Substitutions in an antibody Fv modelled against an archaeal ubiquitin-like domain-containing protein

The target was a ubiquitin-like domain-containing protein from Archaea, with the sequence: MGSEFNITVIVSSSSKEVTLAVTDSNSVNSIMETLVETLHLSQKYVLTDDSNRILSGSLTCSDCGFHEGSKLLLIPDPTGGFYS

The starting Fv, numbered sequentially along its heavy chain (HC) and light chain (LC), was: VH: QVQLQQSDAELVKPGASVKISCKASGYTITDDTAHWVKQKPEQGLEWIGYIEIGEGETKYNEKFKGKATLTADKSSSTAYMQLNSLTSEDSAVYFCKMANVMYWGQGTTLTVSS VL: DIVMTQSQKFMSTSLGNRVSVTCKASQNVYKRLAWFQQKPGQSPKTLIYSASTRFSGVPDRFTGSGSGTDFTLTINNVQSEDLAEYFCQQGNILQFTFGGGTKLEIK

Predicted complex (target, then binder):
């Protein structure tokens, strides 16, 4: 099993930070599910990386290149759910 | 029925500023995002930026930073775009689009006179 | 910036024909791609989002396909009211760029 490492998710509108322990095999969808529950989100959000790229929910942490201390931005989906 | 009503066409002098409005009706916009788009016949469609109406978060196309300022008023269900330091290059039709409902406003024609 | 290329600026067809409008992204946008229709003198209207999902009220003769970098809007059984310009837009990376548009004429 992959080692756990911490990532930090910043909610852009509130500047709240959430630190999550993840593994390389965890998906963006599973991270989003945790964030929705933890933050009680009422609208669609997306994770973006440091290049302003919206991360597909099917990608794993390994696919995204996440590592210990990676920072992600959680924003309301500006595209109205153009992804699957 | 969802409707986005934009403010009327504008004719202005170079160097002036204008504020274009986009008023939503027929749904609750508090969790929606307003996008703004510029259209010139020769240049097609350009994305200007968005404002997340609930929290006021904005993102801009770098080309329009300093040119456009996006604001919103939740109580009136209205999004606004201010355009500053107008030149003839700003003459275009400007559209608002609400992301969640995927509807477009009717457009606002801006003419900057020489 | 992601460049969205619609290689055909103009297309001409007859009623009842099938046409395909193409859109190519300069880098992977997954399925974060929308198609819009703009009739003369009107604002754009959403046809397709998420590459292949029809927006409410859009006839099923409009279909979207593709993922990654190559996308197609297909219009089957072209009707006279399909006289319009068609644009793609990617929603994967800021800024959210549009294709240059394809004008469909109907003989």
């Amino acid at each position: 099993m992959g080692s756990e490492f911490n990532i930090t998710v910043i909610v852009s509108s509130s500047s709240k930070e959430v630190t999550l322990a993840v593994t390389d095999s965890n998906s963006v969808n599973s991270i989003m599910e945790t964030l929705v529950e933890t933050l009680h989100l009422s609208q669609k959000y997306v994770l973006t990386d440091d290049s302003n790229r919206i991360l597909s929910g099917s990608l794993t942490c390994s696919d995204c290149g996440f590592h210990e201390g990676s920072k992600l931005l959680l924003i309301p989906d500006p595209t109205g759910g153009f992804y699957s | 029925q969802v409707q986005l009503q934009q403010s009327d066409a504008e004719l202005v002098k170079p160097g002036a500023s204008v504020k274009i409005s986009c008023k939503a009706s027929g749904y609750t916009i508090t969790d929606d995002t307003a996008h703004w788009v510029k259209q010139k016949p020769e240049q097609g469609l350009e994305w200007i930026g968005y404002i997340e109406i609930g929290e006021g978060e904005t993102k801009y196309n770098e080309k329009f930073k300093g040119k456009a300022t996006l604001t919103a008023d939740k109580s009136s269900s209205t999004a606004y775009m201010q355009l500053n330091s107008l030149t003839s290059e700003d003459s275009a039709v400007y559209f608002c689009k609400m992301a969640n409902v995927m509807y477009w406003g009717q457009g606002t024609t801006l003419t900057v006179s020489s | 910036d992601i460049v969205m290329t619609q290689s055909q600026k103009f297309m001409s067809t007859s009623l009842g024909n099938r046409v395909s409008v193409t859109c190519k992204a300069s880098q992977n946008v997954y399925k974060r791609l929308a198609w819009f229709q703009q009739k003369p003198g009107q604002s754009p209207k959403t046809l397709i989002y998420s590459a292949s999902t029809r927006f409410s009220g859009v006839p099923d003769r409009f279909t979207g396909s593709g993922s990654g970098t190559d996308f197609t809007l297909t219009i089957n059984n072209v009707q006279s009211e399909d006289l319009a310009e068609y644009f793609c837009q990617q929603g994967n990376i800021l800024q959210f760029t549009f294709g240059g548009g394809t004008k469909l004429e109907i003989k």

All structures and outcomes described here were predicted by a model, and none was measured in an experiment.

The substitution of HC Asn100 to Lys was predicted to be damaging. The asparagine had only grazed target Gly80, and the mutant could not be placed on the target with confidence. A long, charged side chain may have fitted poorly so near the target backbone.

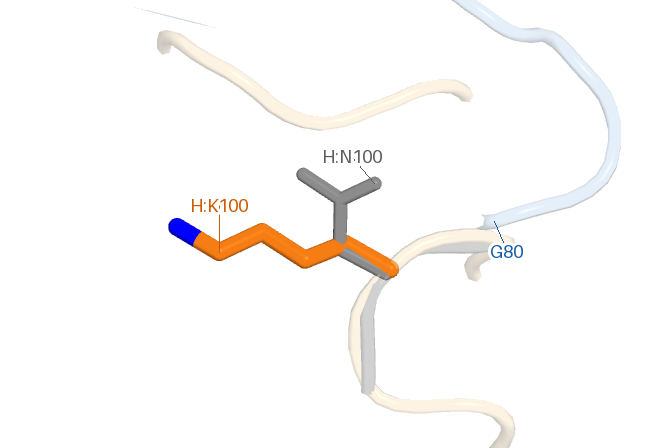
HC Asn100 (gray) to Lys (orange) beside target Gly80 (blue), with the mutant superimposed on the parent's pose. Here and below, any dashes link polar atoms that lie close in one sampled model; the text goes by what most predictions agree on, which may be fewer bonds.

Changing HC Asp32 to Thr lowered computed binding. The aspartate had made marginal contact with target Gln43, yet no reliable complex emerged without it. So faint a contact did not explain the loss.

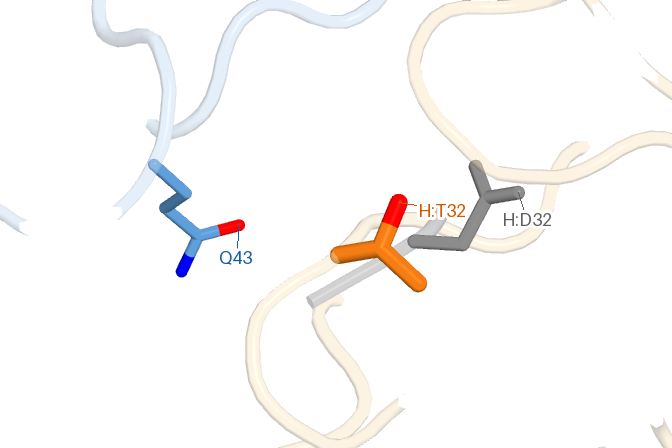
HC Asp32 to Thr, with target Gln43.

With LC Tyr49 changed to Ser, the Fv was less likely to bind, by the model. This framework tyrosine had rested against target Phe82, and the mutant had no dependable binding mode. Serine was probably too small to replace the contact between two aromatic rings.

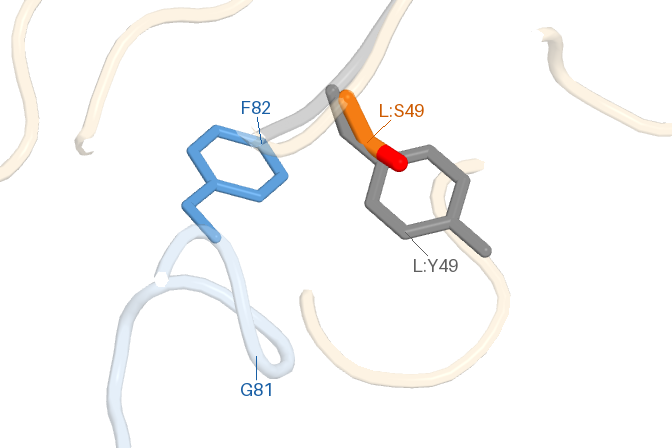
LC Tyr49 to Ser, overlaid on the parent's pose, with target Gly81 and Phe82.

LC Asn92 to Ser raised computed binding greatly, and this mutant replaced the starting design as the parent. The position, in CDR-L3, kept its backbone hydrogen bond with target Ile54 and added a hydrogen bond to target Arg53. The short hydroxyl side chain seemed better placed than the amide to meet the arginine. Elsewhere, packing against target Pro78 passed from HC His35 to HC Thr33.

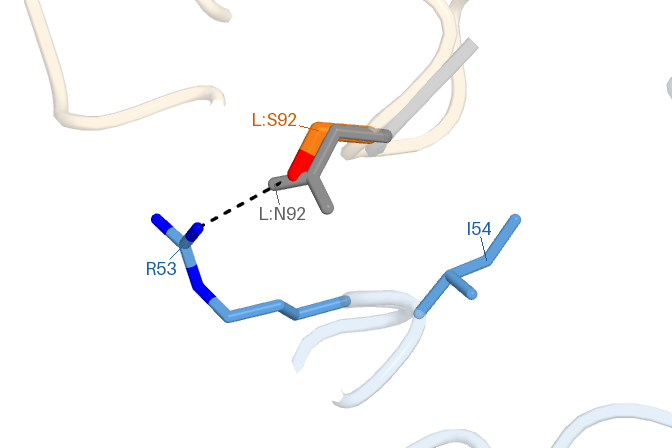
LC Asn92 to Ser, with target Arg53 and Ile54.

In CDR-H3, HC Val101 to Thr was predicted to be advantageous and was carried forward. Both residues only brushed target Phe82, but HC His35 regained its packing against target Pro78, and LC Phe55 came to lie against Phe82. Any benefit of exchanging a methyl for a hydroxyl was therefore probably indirect.

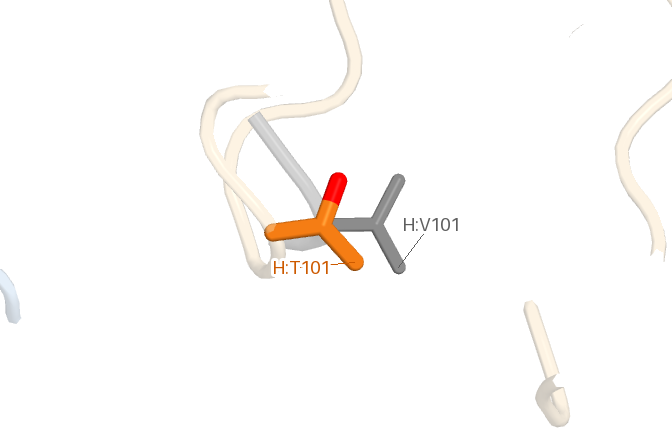
HC Val101 to Thr, with no target residue near enough to be drawn.

Computed binding fell sharply when LC Ser92 was changed to Tyr. The ring lay against target Arg53 and Ile54 and the backbone bond survived, but the hydrogen bond to Arg53 disappeared, as did those that LC Gln27 and Asn28 had made to it in the parent. The bulky ring appeared to disrupt a polar network around the arginine, and new bonds from LC Ser50 to the target backbone did not compensate.

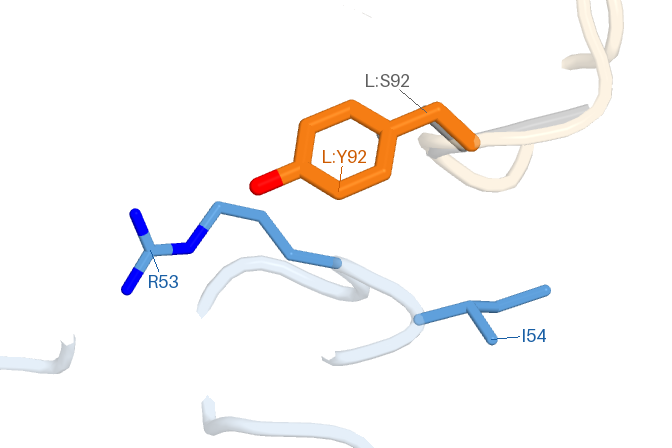
LC Ser92 to Tyr, with target Arg53 and Ile54.

LC Leu94 to Val was predicted to be tolerated, but offered no gain and was not kept. Valine preserved both the packing and the backbone hydrogen bond with target Asn52, which suggested that a shorter aliphatic side chain was sufficient here.

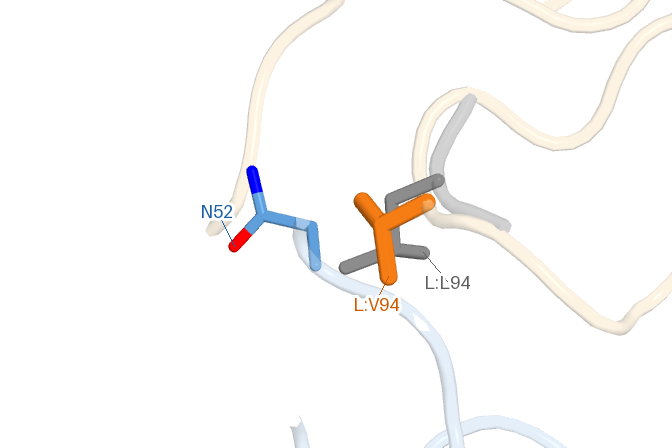
LC Leu94 to Val, with target Asn52.

The neighbouring substitution, LC Ile93 to Leu, made the Fv far less likely to bind, by the model. Either isomer lay against target Arg53. The contact between LC Phe55 and target Phe82 was lost, but it had also been lost in the tolerated LC Val94 mutant, so the contacts left the result unexplained. The β-branch of isoleucine may have helped to shape CDR-L3.

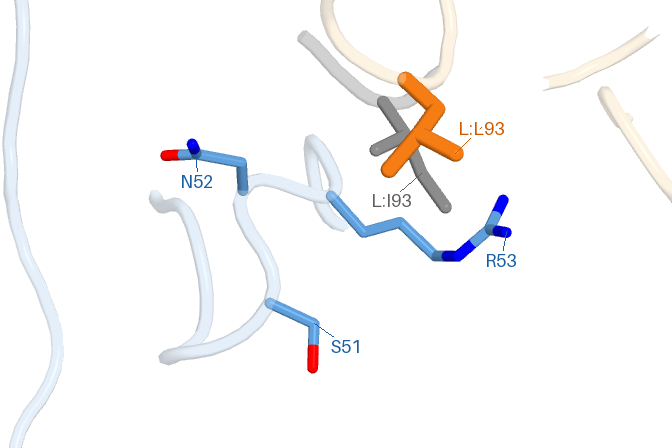
LC Ile93 to Leu, with target Ser51, Asn52 and Arg53.

In CDR-L1, LC Lys31 to Asp was predicted to be severely damaging. The lysine had scarcely reached target Tyr83, yet the model found no convincing arrangement for the mutant. Because the target sequence was acidic overall, charge reversal was a plausible cause.

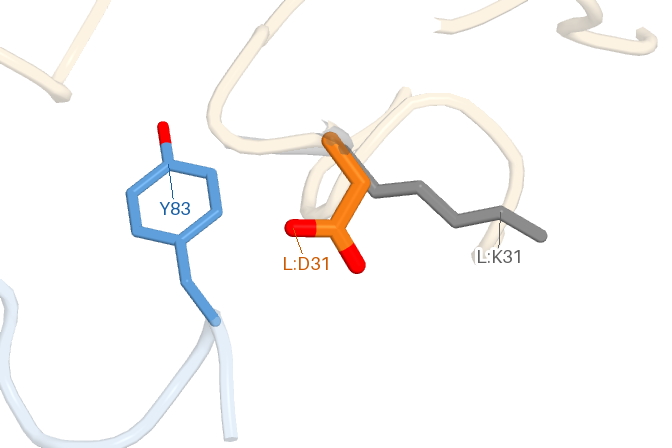
LC Lys31 to Asp, superimposed on the parent's pose, with target Tyr83.

HC His35 to Leu brought a large drop in computed binding. The histidine, in CDR-H1, had packed against target Pro78 and hydrogen-bonded to its backbone, whereas leucine hardly touched it. The packing had been lost in earlier mutants without penalty, which pointed to the hydrogen bond, impossible for a leucine side chain, as the important loss.

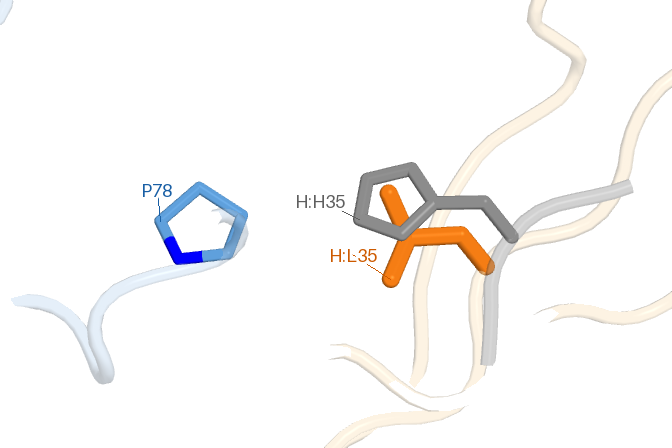
HC His35 to Leu, with target Pro78.

Changing LC Val29 to Thr left computed binding about level, and the parent was retained. Valine had been at the edge of contact with target Arg53, and threonine made no consistent contact, so apparently little was at stake.

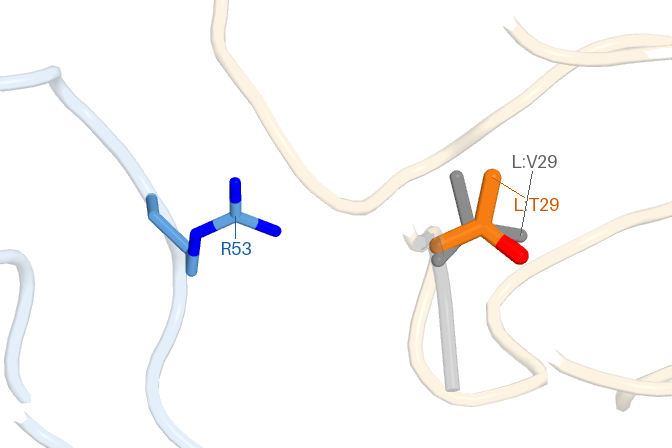
LC Val29 to Thr, with target Arg53.

Reverting LC Ser92 to Asn lowered computed binding. The backbone bond with target Ile54 remained, but target Arg53 lost its hydrogen bonds to this position and to the LC Asn28 backbone. New packing of LC Ala34 and Phe36 against target Phe82 did not make up the difference, supporting the inference that serine was favoured for its bond to Arg53.

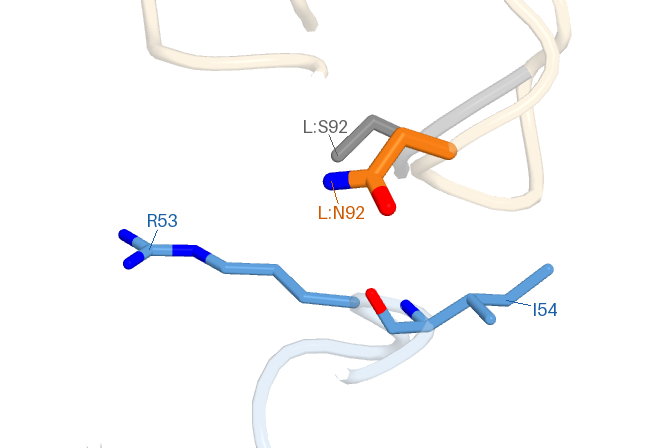
LC Ser92 to Asn, with target Arg53 and Ile54.

The LC Tyr30 to Val mutant was about as likely to bind as the parent, by the model, and was not adopted. The tyrosine had leaned against target Arg53 and Leu59, while valine held no steady contact. Either that packing contributed little, or a new contact between HC Glu57 and target Ile75 offset its loss.

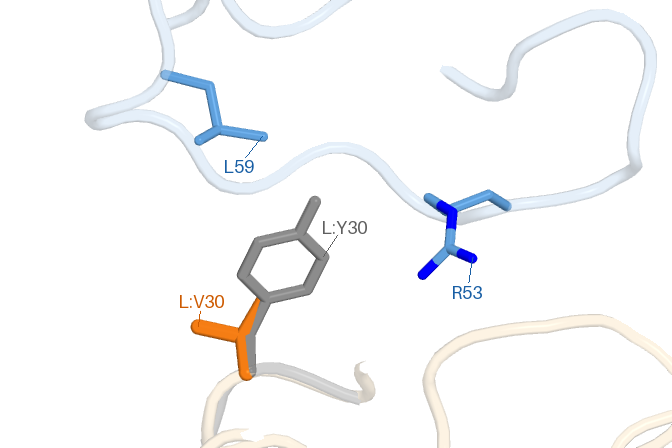
LC Tyr30 to Val, with target Arg53 and Leu59.

LC Tyr30 to Asn was also predicted to be neutral, leaving the parent unchanged. The same packing vanished, and this time HC Glu55 met target Pro76. Since both a polar and a nonpolar replacement were accepted, the ring appeared dispensable.

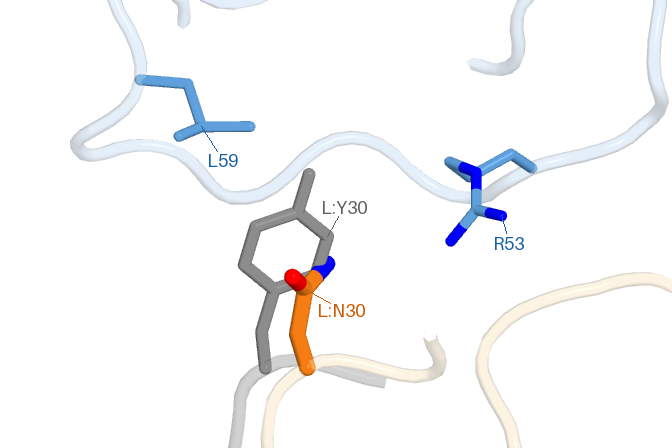
LC Tyr30 to Asn, with target Arg53 and Leu59.

When LC Arg32 was changed to Glu, computed binding went down steeply. The arginine had lain against target Ile54 and Tyr83 and hydrogen-bonded to target Thr79, and the mutant yielded no trustworthy complex. Glutamate, shorter and unable to donate that bond, may also have been repelled by the nearby target Asp77.

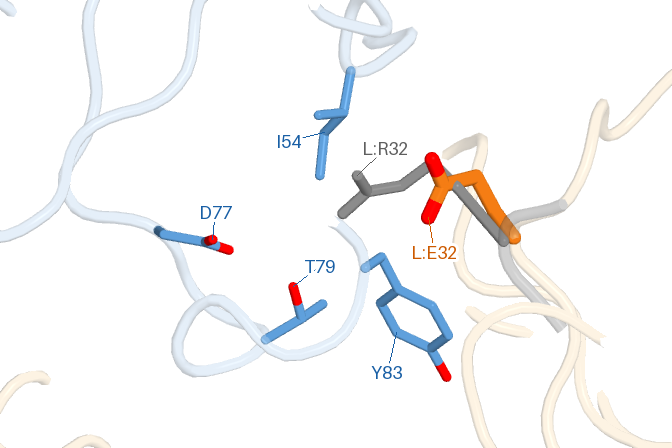
LC Arg32 to Glu, overlaid on the parent's pose, with target Ile54, Asp77, Thr79 and Tyr83.

HC Thr33 to Phe made the Fv more likely to bind, by the model, and this mutant became the parent. Threonine had reached only target Pro78, whereas phenylalanine spanned target Pro76, Asp77 and Pro78. Aromatic rings pack well against prolines, and the broader contact probably outweighed the packing given up by HC His35 and Glu52. At target Ile54, LC Leu94 took over from LC Phe96.

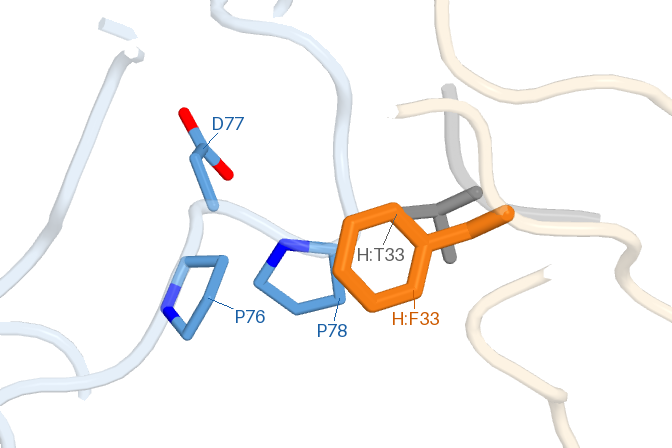
HC Thr33 to Phe, with target Pro76, Asp77 and Pro78.

HC Ala99 to Gln, in CDR-H3, was predicted to be damaging and was not kept. Glutamine maintained the packing against target Thr79 and even added a hydrogen bond to its backbone, so the local contacts did not account for the decline. Burying a larger polar group may have cost more than the bond returned.

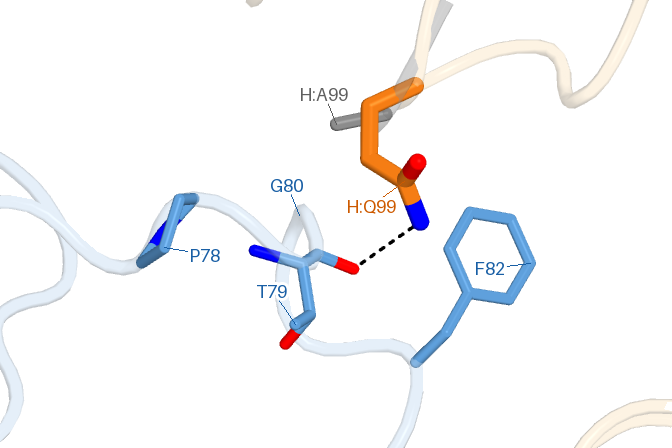
HC Ala99 to Gln, with target Pro78, Thr79, Gly80 and Phe82.

The best design combined LC Asn92 to Ser, HC Val101 to Thr and HC Thr33 to Phe. By the model, it was far more likely to bind than the starting Fv, and its interface was predicted with confidence. Its sequence was: VH: QVQLQQSDAELVKPGASVKISCKASGYTITDDFAHWVKQKPEQGLEWIGYIEIGEGETKYNEKFKGKATLTADKSSSTAYMQLNSLTSEDSAVYFCKMANTMYWGQGTTLTVSS VL: DIVMTQSQKFMSTSLGNRVSVTCKASQNVYKRLAWFQQKPGQSPKTLIYSASTRFSGVPDRFTGSGSGTDFTLTINNVQSEDLAEYFCQQGSILQFTFGGGTKLEIK

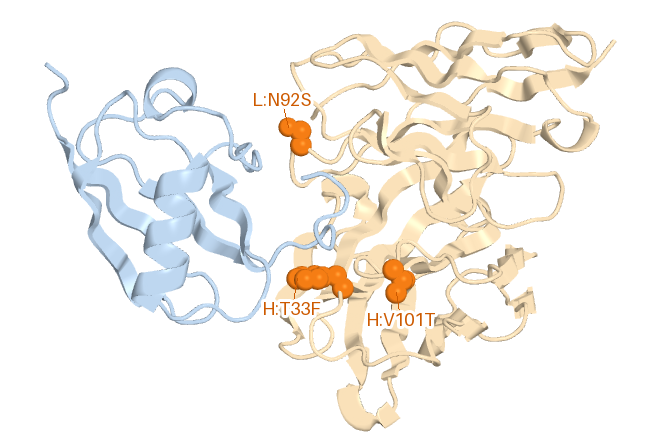
The whole final complex, with the target pale blue, the Fv pale orange and the substituted side chains as orange spheres.

Taken together, the predictions favoured a binder that engaged two stretches of the target. At target Asn52 to Ile54, CDR-L3 supplied backbone hydrogen bonds and did best with a small hydroxyl side chain at LC 92 to meet Arg53, isoleucine at LC 93, and either leucine or valine at LC 94. Along target Pro76 to Tyr83, the model preferred an aromatic ring at HC 33 over the prolines, a hydrogen-bonding histidine at HC 35, a small residue at HC 99 and an aromatic residue at LC 49 against Phe82. LC Arg32 bridged the two stretches. Despite making little contact, HC Asp32, HC Asn100, HC Thr101 and LC Lys31 were each preferred to the one alternative tried, whereas LC 29 and 30 tolerated change. The predictions argued against acidic residues at LC 31 and 32, against larger side chains at LC 92 and HC 99, and against trading the hydrogen bonds to target Arg53 or Pro78 for nonpolar contact.